User: A glutamate sits at the end of a helix in my target, a DUF5615 domain-containing protein, just before the chain loops into a strand. How does my nanobody meet this site?

Target: MKFIVDAQLPPALAEWLGGQGHDAVHAMNSVGVHAPDSAVWDAAKREDRVIVTKDRDFAVWASARRAGPQVVWLRLGNATTHSLLAWLEPRWPSILALLLEETRLVEVRA

Starting nanobody: QVQLQESGGGLVQPGGSLRLSCAASGFTFSDSLMSWVRQAPGEGREWVSDILSNGSRAFYADSVKGRFTIARDNVKNTLYLLMDSLKSDDTAVYYCARYSKHTVTLDESDYHWGQGTQVTVSS

Modelled complex:
Amino acid sequence: MKFIVDAQLPPALAEWLGGQGHDAVHAMNSVGVHAPDSAVWDAAKREDRVIVTKDRDFAVWASARRAGPQVVWLRLGNATTHSLLAWLEPRWPSILALLLEETRLVEVRA
Amino acid sequence: QVQLQESGGGLVQPGGSLRLSCAASGFTFSDSLMSWVRQAPGEGREWVSDILSNGSRAFYADSVKGRFTIARDNVKNTLYLLMDSLKSDDTAVYYCARYSKHTVTLDESDYHWGQGTQVTVSS
């Protein structure tokens, strides 16, 4: 699948998704780290990418709209890159299954 | 309204096999992602396996990969878990579970749950 990782998440997450066989970009290598949320949304829609984010605004947008990018909302507090990936790895198969079912928003709580 | 009824659990020796079934009603089974989740004594619920609504792909926890097989029959509205090479660590109550498609919280129950079926692996 194709992903865009929001600027608040580490670039290593995009690399990890690539290691899982996905086409993942970090926002710094797409729209830039200072881009507004609307620019990330529009790029994801244009490129058919799922947004991976910690930002509630994307979750609200995904819930409110019938069309647009799918969103994975990671509700993890302050964490190192290592802790984030260790937390995400066992959850990833279920997240991927839900995305393949065309689920609009997958909220993942710590 | 949504009803899930698990069966096929029991007592089995290590290395043994079991087949679990889940009869589903009260929703469009063929449109639903279906899951098996288990709970060992004194522990939280542990995800075991998912299967896509059309049966085209299945996903497994690392602890069961290569030993368990999830399957579905969309004509009979039945979910299965075929368990081989059973270990004592597989002792748990096994639940059939259903996700909603639109918005899902993995840590909050958008699940509908069955009553569960006990699997005990003991010599």

Model: The structures and outcomes here are model predictions, so experiments might show something different. Numbering runs sequentially along each chain, without an antibody scheme.

That glutamate, Glu101, hydrogen bonds to binder Ser53. Binder Leu33, Leu52 and Phe59 surround Ala97 on the target helix, while binder Trp47 and Asp50 hydrogen bond to its Ser94. CDR3 pairs backbone to backbone with the target strand.

User: Determine whether L52Q retains, exceeds or falls short of the starting design's binding.

Model: It is predicted to fall far short. Leu52 in CDR2 rests against target Ala97, Leu100 and Glu101, whereas the glutamine variant has no reliable pose. A polar amide probably suits this largely nonpolar patch poorly. The starting design remains the parent sequence, on which the next step builds.

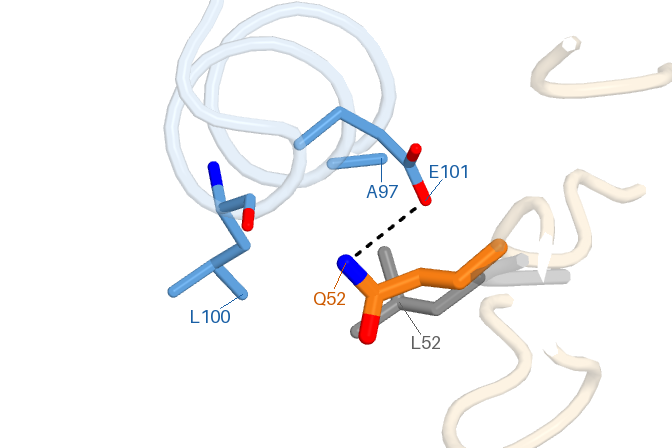
L52Q is shown near target Ala97, Leu100 and Glu101, with the old side chain gray, the new one orange and target residues blue. Throughout, dashed lines are the polar contacts of just the one model drawn; a bond that most other predictions lack is treated as absent in the text.

User: Could Y99M weaken the interaction with the target?

Model: Unlikely; it is predicted to strengthen it. Both side chains at this CDR3 position touch target Leu98, and binder Val104 loses its contact with target Thr103. Flexible methionine may fit more comfortably, but the contacts do not explain the gain. Y99M joins the parent sequence.

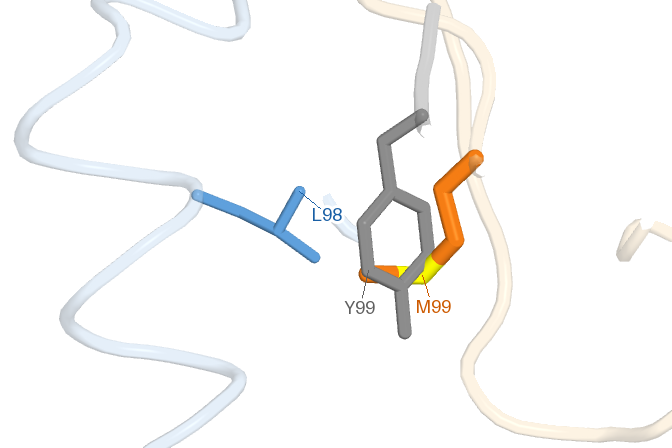
Y99M is shown beside target Leu98.

User: Should F59I+K101V+T103S be considered a downgrade?

Model: Yes, a large predicted downgrade. In the parent sequence, CDR2's Phe59 covers target Pro93, Leu96 and Ala97. In CDR3, Thr103 meets target Leu105, and Lys101 only grazes the surface. The variant cannot be placed confidently. Smaller side chains may cover too little, though no single substitution can be blamed, and none is kept.

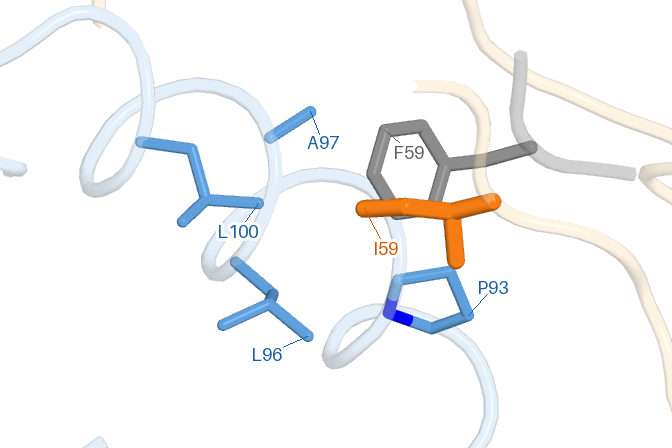
F59I is shown with target Pro93, Leu96, Ala97 and Leu100.

User: If the parent sequence acquires T105V+L106V+D107S+S109G, which direction would binding move?

Model: Probably nowhere; the prediction stays about flat. Within CDR3, Val105 preserves threonine's contact with target Arg109, but Ser107 loses aspartate's salt bridge to it. Binder position 106 trades target Ser94, Ile95 and a backbone bond with Glu107 for contact with Arg91. New links from binder Thr103 and Val104 to target Arg109 may compensate. The parent sequence stays.

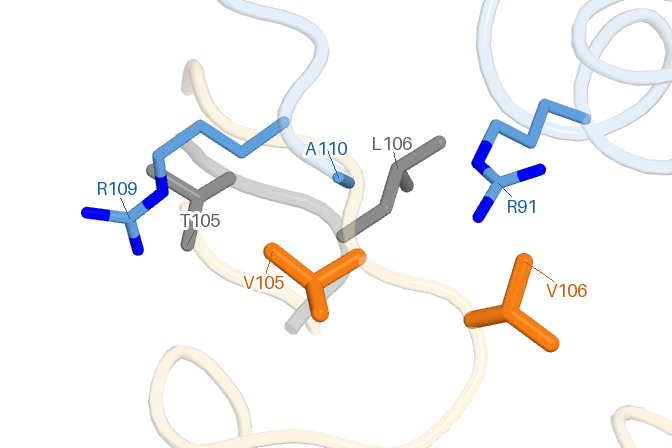
T105V+L106V is shown with target Arg91, Arg109 and Ala110.

User: Thinking about L33Y for the binder. Worth it?

Model: Probably not; binding is predicted to fall sharply. Leu33 in CDR1 lies against target Ala97 and Leu98, and with tyrosine no dependable pose emerges. The ring may be too large so close to the helix. Leucine is kept.

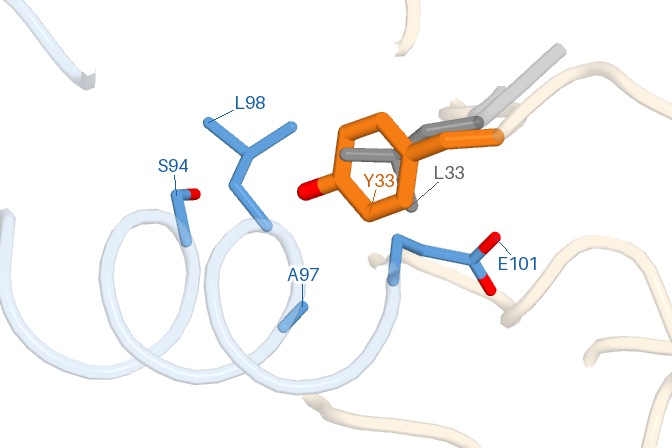
L33Y is shown with target Ser94, Ala97, Leu98 and Glu101.

User: Does H102Y+L106F+E108D+S109D retain, exceed or fall short of the parent sequence's binding?

Model: It falls short in the prediction and is set aside. Binder Phe106 touches target Arg91, giving up leucine's contacts with Ser94 and Ile95 and its backbone bond with Glu107. The other altered CDR3 positions make little contact before or after. Extra bulk at 106 is a plausible cause, though this step does not isolate it.

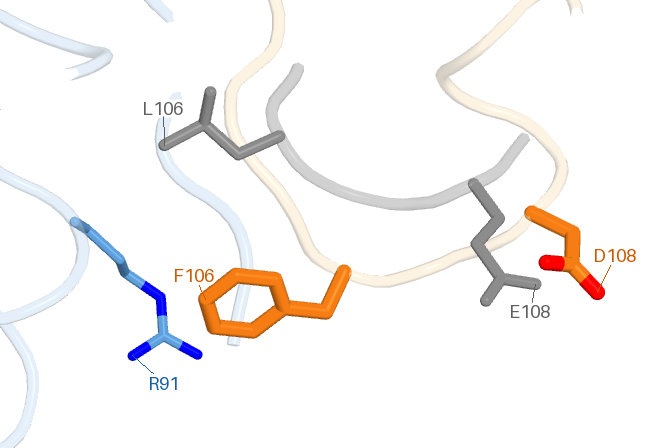
L106F+E108D is shown with target Arg91.

User: Could S32Y+H102D+T103I weaken the interaction?

Model: Unlikely; it is expected to strengthen it greatly. Where binder His102 only brushes the target, Asp102 forms a salt bridge with target Arg104 and backbone hydrogen bonds with Arg104 and Leu105. Binder Ile103 keeps threonine's contact with target Leu105 and adds Ser63 and Arg104. Position 32 in CDR1 makes no steady contact either way.

Charge pairing and a larger nonpolar surface probably secure CDR3 at the start of the strand, but their shares are unknown. All three substitutions enter the parent sequence.

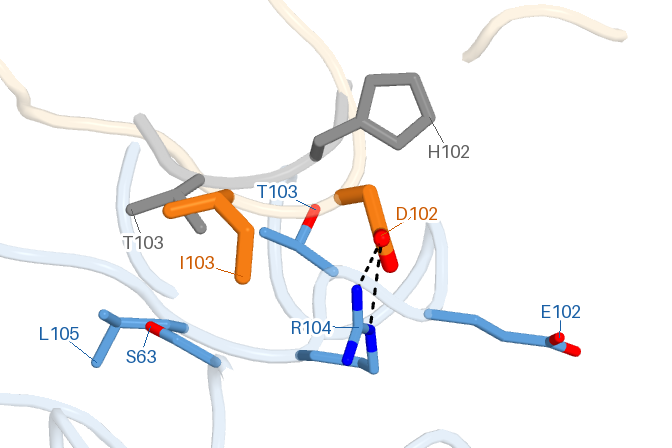
H102D+T103I is shown with target Ser63, Arg104 and Leu105.

User: We would like to know whether S53I+I103T+L106K counts as a downgrade.

Model: Yes, a severe predicted downgrade, with no trustworthy pose. Binder position 53 loses the hydroxyl that bonds to target Glu101, and 103 loses the isoleucine that reaches target Ser63 and Arg104. Lysine also brings a charge where leucine meets target Ile95. Any of these could contribute, and all are dropped.

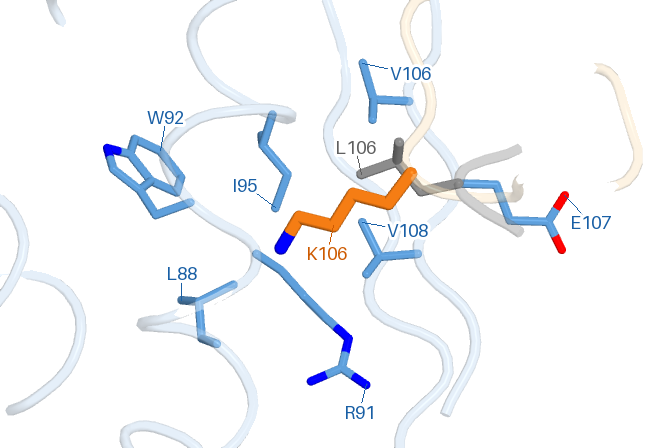
L106K is shown with target Arg91, Ile95, Glu107 and Val108.

User: Suppose the parent sequence acquires S53K+D102S+I103M. Which way would binding move?

Model: Steeply downward, by the prediction. Binder Lys53 keeps the backbone bond to target Glu101 but loses serine's side-chain bond. The pose shifts, with binder positions 102 and 103 leaving target Arg104 and Leu105 for Glu107 and Arg109. Losing the salt bridge may let CDR3 slide along the strand, although the substitutions are not tested separately. The parent sequence is unchanged.

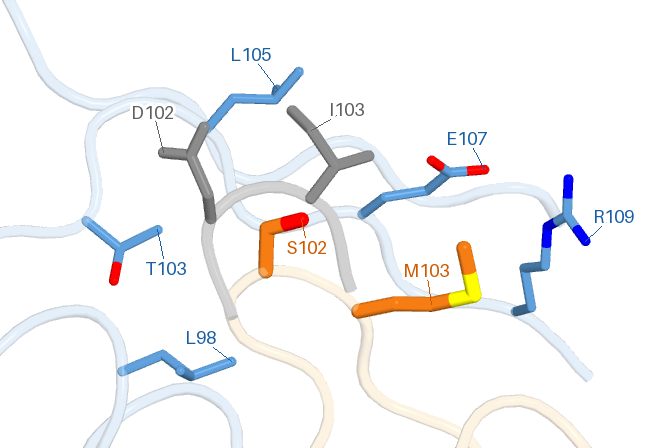
D102S+I103M is shown with target Leu105, Glu107 and Arg109.

User: Thinking about M99V+D102F+I103T+T105K. Worth it?

Model: Probably not; a large fall in binding is predicted. Binder Phe102 still touches target Arg104 but cannot form a salt bridge, and binder Thr103 retains only target Leu105. The shorter Val99 hardly reaches target Leu98, while binder Lys105 loses threonine's hydrogen bond to target Glu107 and contact with Arg109. These losses along CDR3 probably add up, and nothing carries forward.

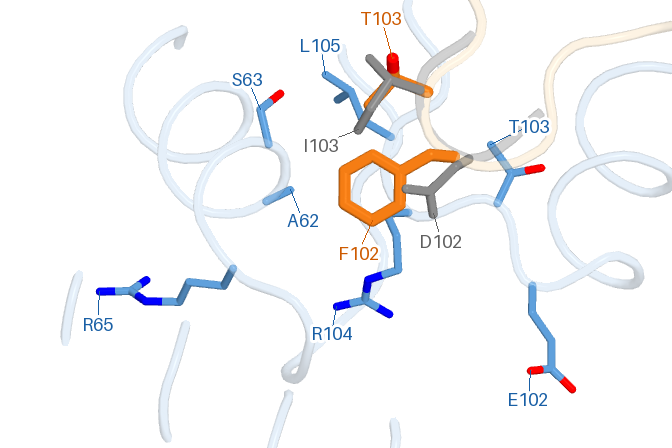
D102F+I103T is shown with target Ser63, Arg104 and Leu105.

User: Determine whether D102P alone retains, exceeds or falls short of the parent sequence's binding.

Model: Its computed binding falls far short. Proline keeps contact and a backbone bond with target Arg104, but loses the salt bridge and the backbone bond with target Leu105. A new salt bridge from binder Lys101 to target Glu101 does not make up the difference. Proline lacks both a charge and a backbone NH, and it stiffens the loop, so charge may be only part of the reason. Asp102 stays.

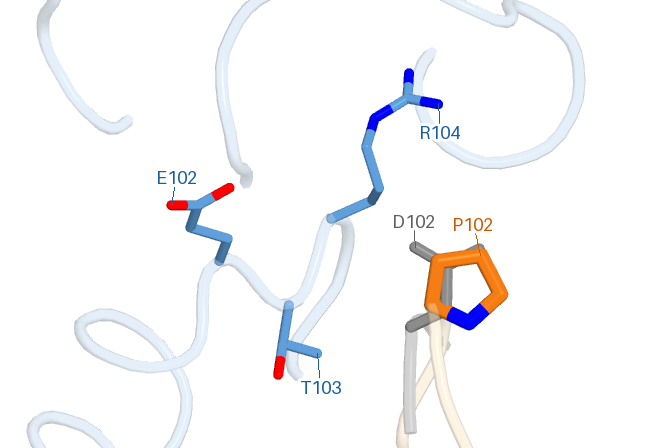
D102P is shown with target Glu102, Thr103 and Arg104.

User: Could L33T+L52W+S53R+S100G weaken the interaction?

Model: Yes, it is predicted to weaken it greatly, leaving no credible pose. The set replaces both binder leucines around target Ala97 and the serine bonded to target Glu101, while binder Ser100 has little contact to lose. Reshaping so much of the surface facing the helix probably spoils the fit. The set is discarded.

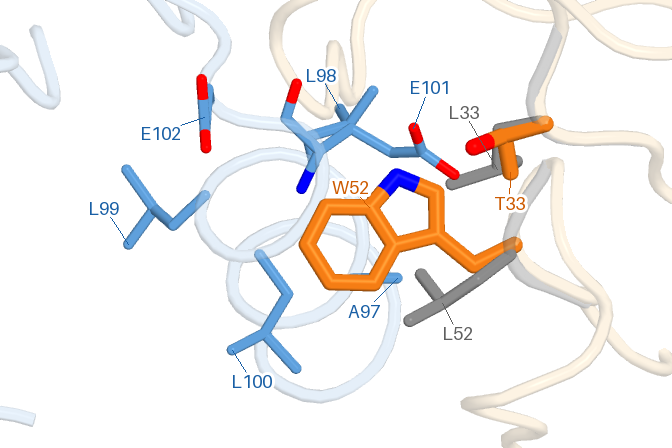
L33T+L52W is shown with target Ala97, Leu98, Leu100 and Glu101.

User: Should L106W be considered a downgrade?

Model: Yes, a large one in the prediction. Tryptophan keeps the backbone bond with target Glu107 and gains a hydrogen bond to target Ser94, but touches Arg91 in place of Ile95. The ring is probably too big to settle where leucine sits, so an added hydrogen bond need not mean a better design. Leu106 stays.

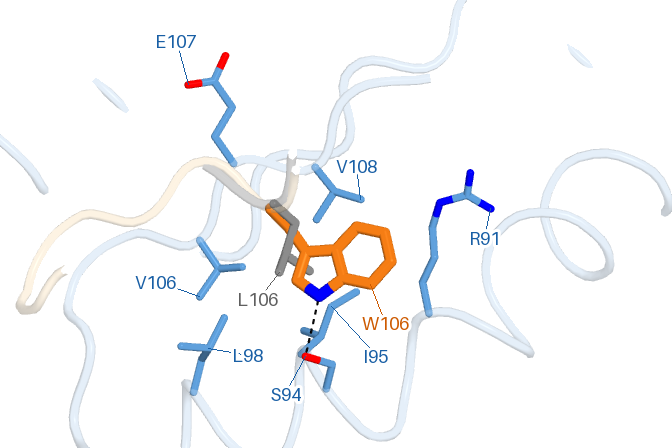
L106W is shown with target Arg91, Ser94, Ile95 and Glu107.

User: If the parent sequence acquires R57F+F59Y+I103E+T105N, where would binding go?

Model: Far downward, the prediction suggests, so these are left out. In the parent sequence, binder Arg57 and Phe59 touch target Leu100, binder Ile103 lies against target Leu105, and binder Thr105 bonds to target Glu107. The variant's placement is too uncertain to describe new contacts. Added polarity at 59 and 103 may suit their nonpolar partners poorly.

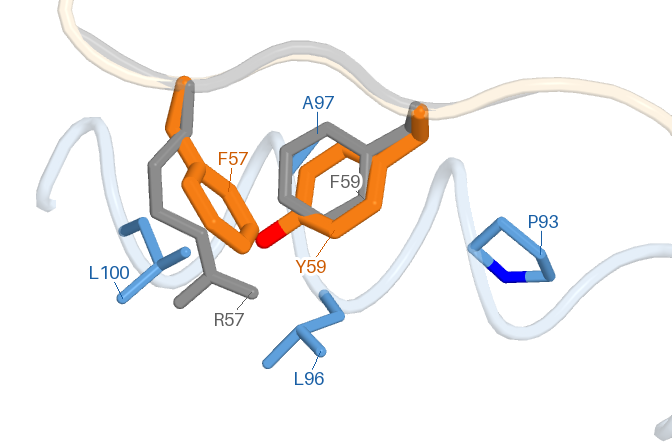
R57F+F59Y is shown with target Pro93, Leu96, Ala97 and Leu100.

User: Thinking about N54D+M99R+S100N+D110G. Worth it?

Model: Probably, yes. A gain in binding is predicted. Binder Arg99 keeps methionine's contact with target Leu98 and adds a hydrogen bond to target Ser94, and binder Leu106 gains target Arg91 and Val108. The other altered positions make little or no contact before or after. Arginine's long stem and polar tip plausibly suit this part of the helix, though its effect is not isolated. All four join the parent sequence.

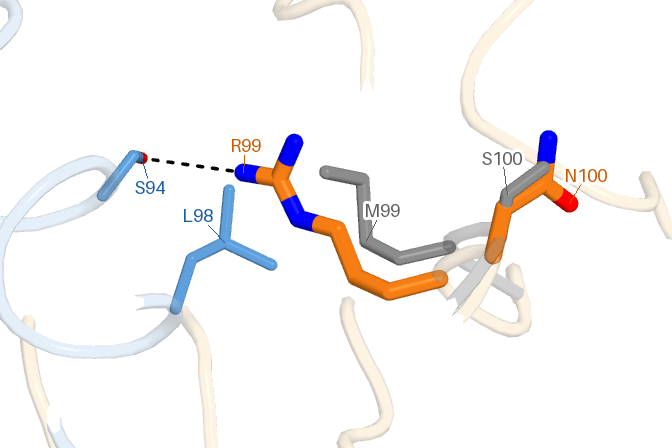
M99R+S100N is shown with target Ser94 and Leu98.

User: Does L106Y retain, exceed or fall short of that design's binding?

Model: It is predicted to fall short. Tyrosine preserves leucine's contacts with target Arg91, Ser94 and Val108 and the backbone bond with Glu107, but loses Ile95. As with tryptophan, a ring seems to fit less well between helix and strand. Leucine is retained.

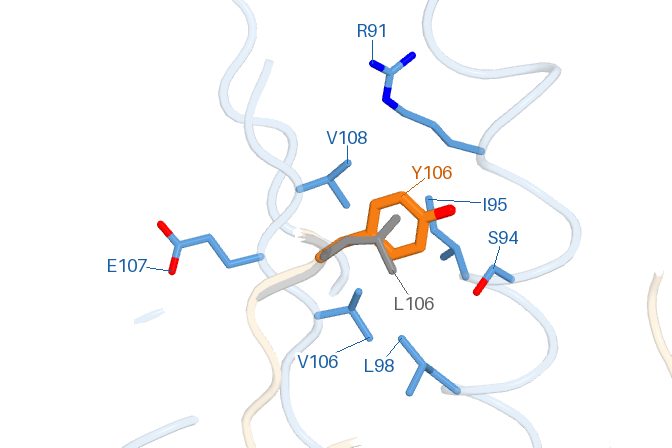
L106Y is shown with target Arg91, Ser94, Ile95 and Val108.

User: Could D50N+R57I+N100F+L106Y weaken the interaction?

Model: Yes, modelled binding is much weaker. Binder Tyr106 now touches target Arg91 and bonds to the backbone of Pro90, abandoning leucine's other contacts. Binder Asn50 still bonds to target Ser94 but loses Ala97, binder Ile57 scarcely reaches target Leu100, and binder Phe100 has no steady partner. Binder Asp102 also loses its backbone bond with target Arg104, suggesting a widespread loosening. The set is not kept.

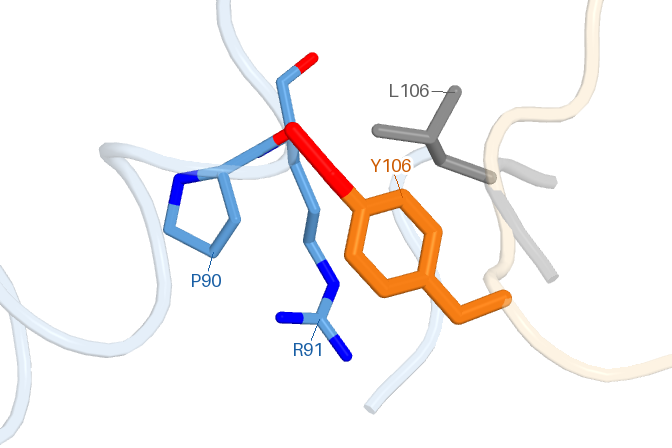
L106Y is shown with target Pro90 and Arg91.

User: Which design comes out best, and what does this target want?

Model: The best carries S32Y+N54D+Y99R+S100N+H102D+T103I+D110G. It is predicted to bind far better than the starting design, with a confidently modelled interface.

Final nanobody: QVQLQESGGGLVQPGGSLRLSCAASGFTFSDYLMSWVRQAPGEGREWVSDILSDGSRAFYADSVKGRFTIARDNVKNTLYLLMDSLKSDDTAVYYCARRNKDIVTLDESGYHWGQGTQVTVSS

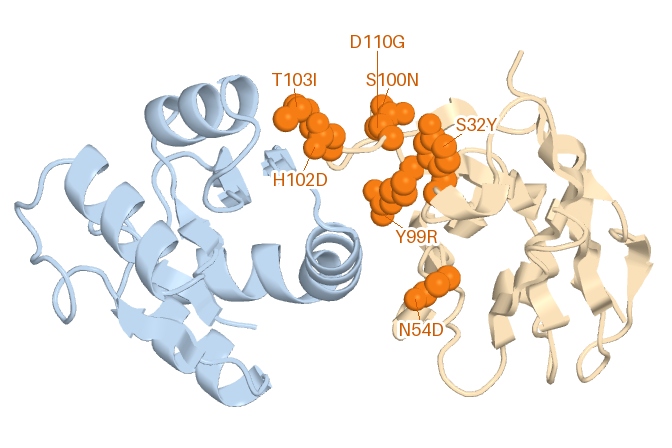
The whole complex shows the target in pale blue and the binder in pale orange, with side chains that differ from the start as orange spheres.

Along the target helix, the predictions favor nonpolar cover around Ala97 from binder Leu33, Leu52 and Phe59, flanked by hydrogen bonds from binder Asp50 to target Ser94 and binder Ser53 to target Glu101. At binder position 99, they favor a long, flexible side chain that reaches target Leu98, such as methionine or arginine.

Along the strand, they favor a CDR3 that keeps its backbone pairing, including that of Val104, with Asp102 facing target Arg104, Ile103 against target Leu105 and Thr105 bonded to target Glu107. Binder position 106 suits a moderately sized aliphatic side chain: leucine reaches target Ile95, and valine is tolerated in one combination.

Single substitutions give the clearest predicted warnings for the binder: avoid glutamine at 52, tyrosine at 33, proline at 102 and large aromatic rings at 106. The preferences at 50, 53, 59, 103 and 105 rest on combined substitutions and are less certain.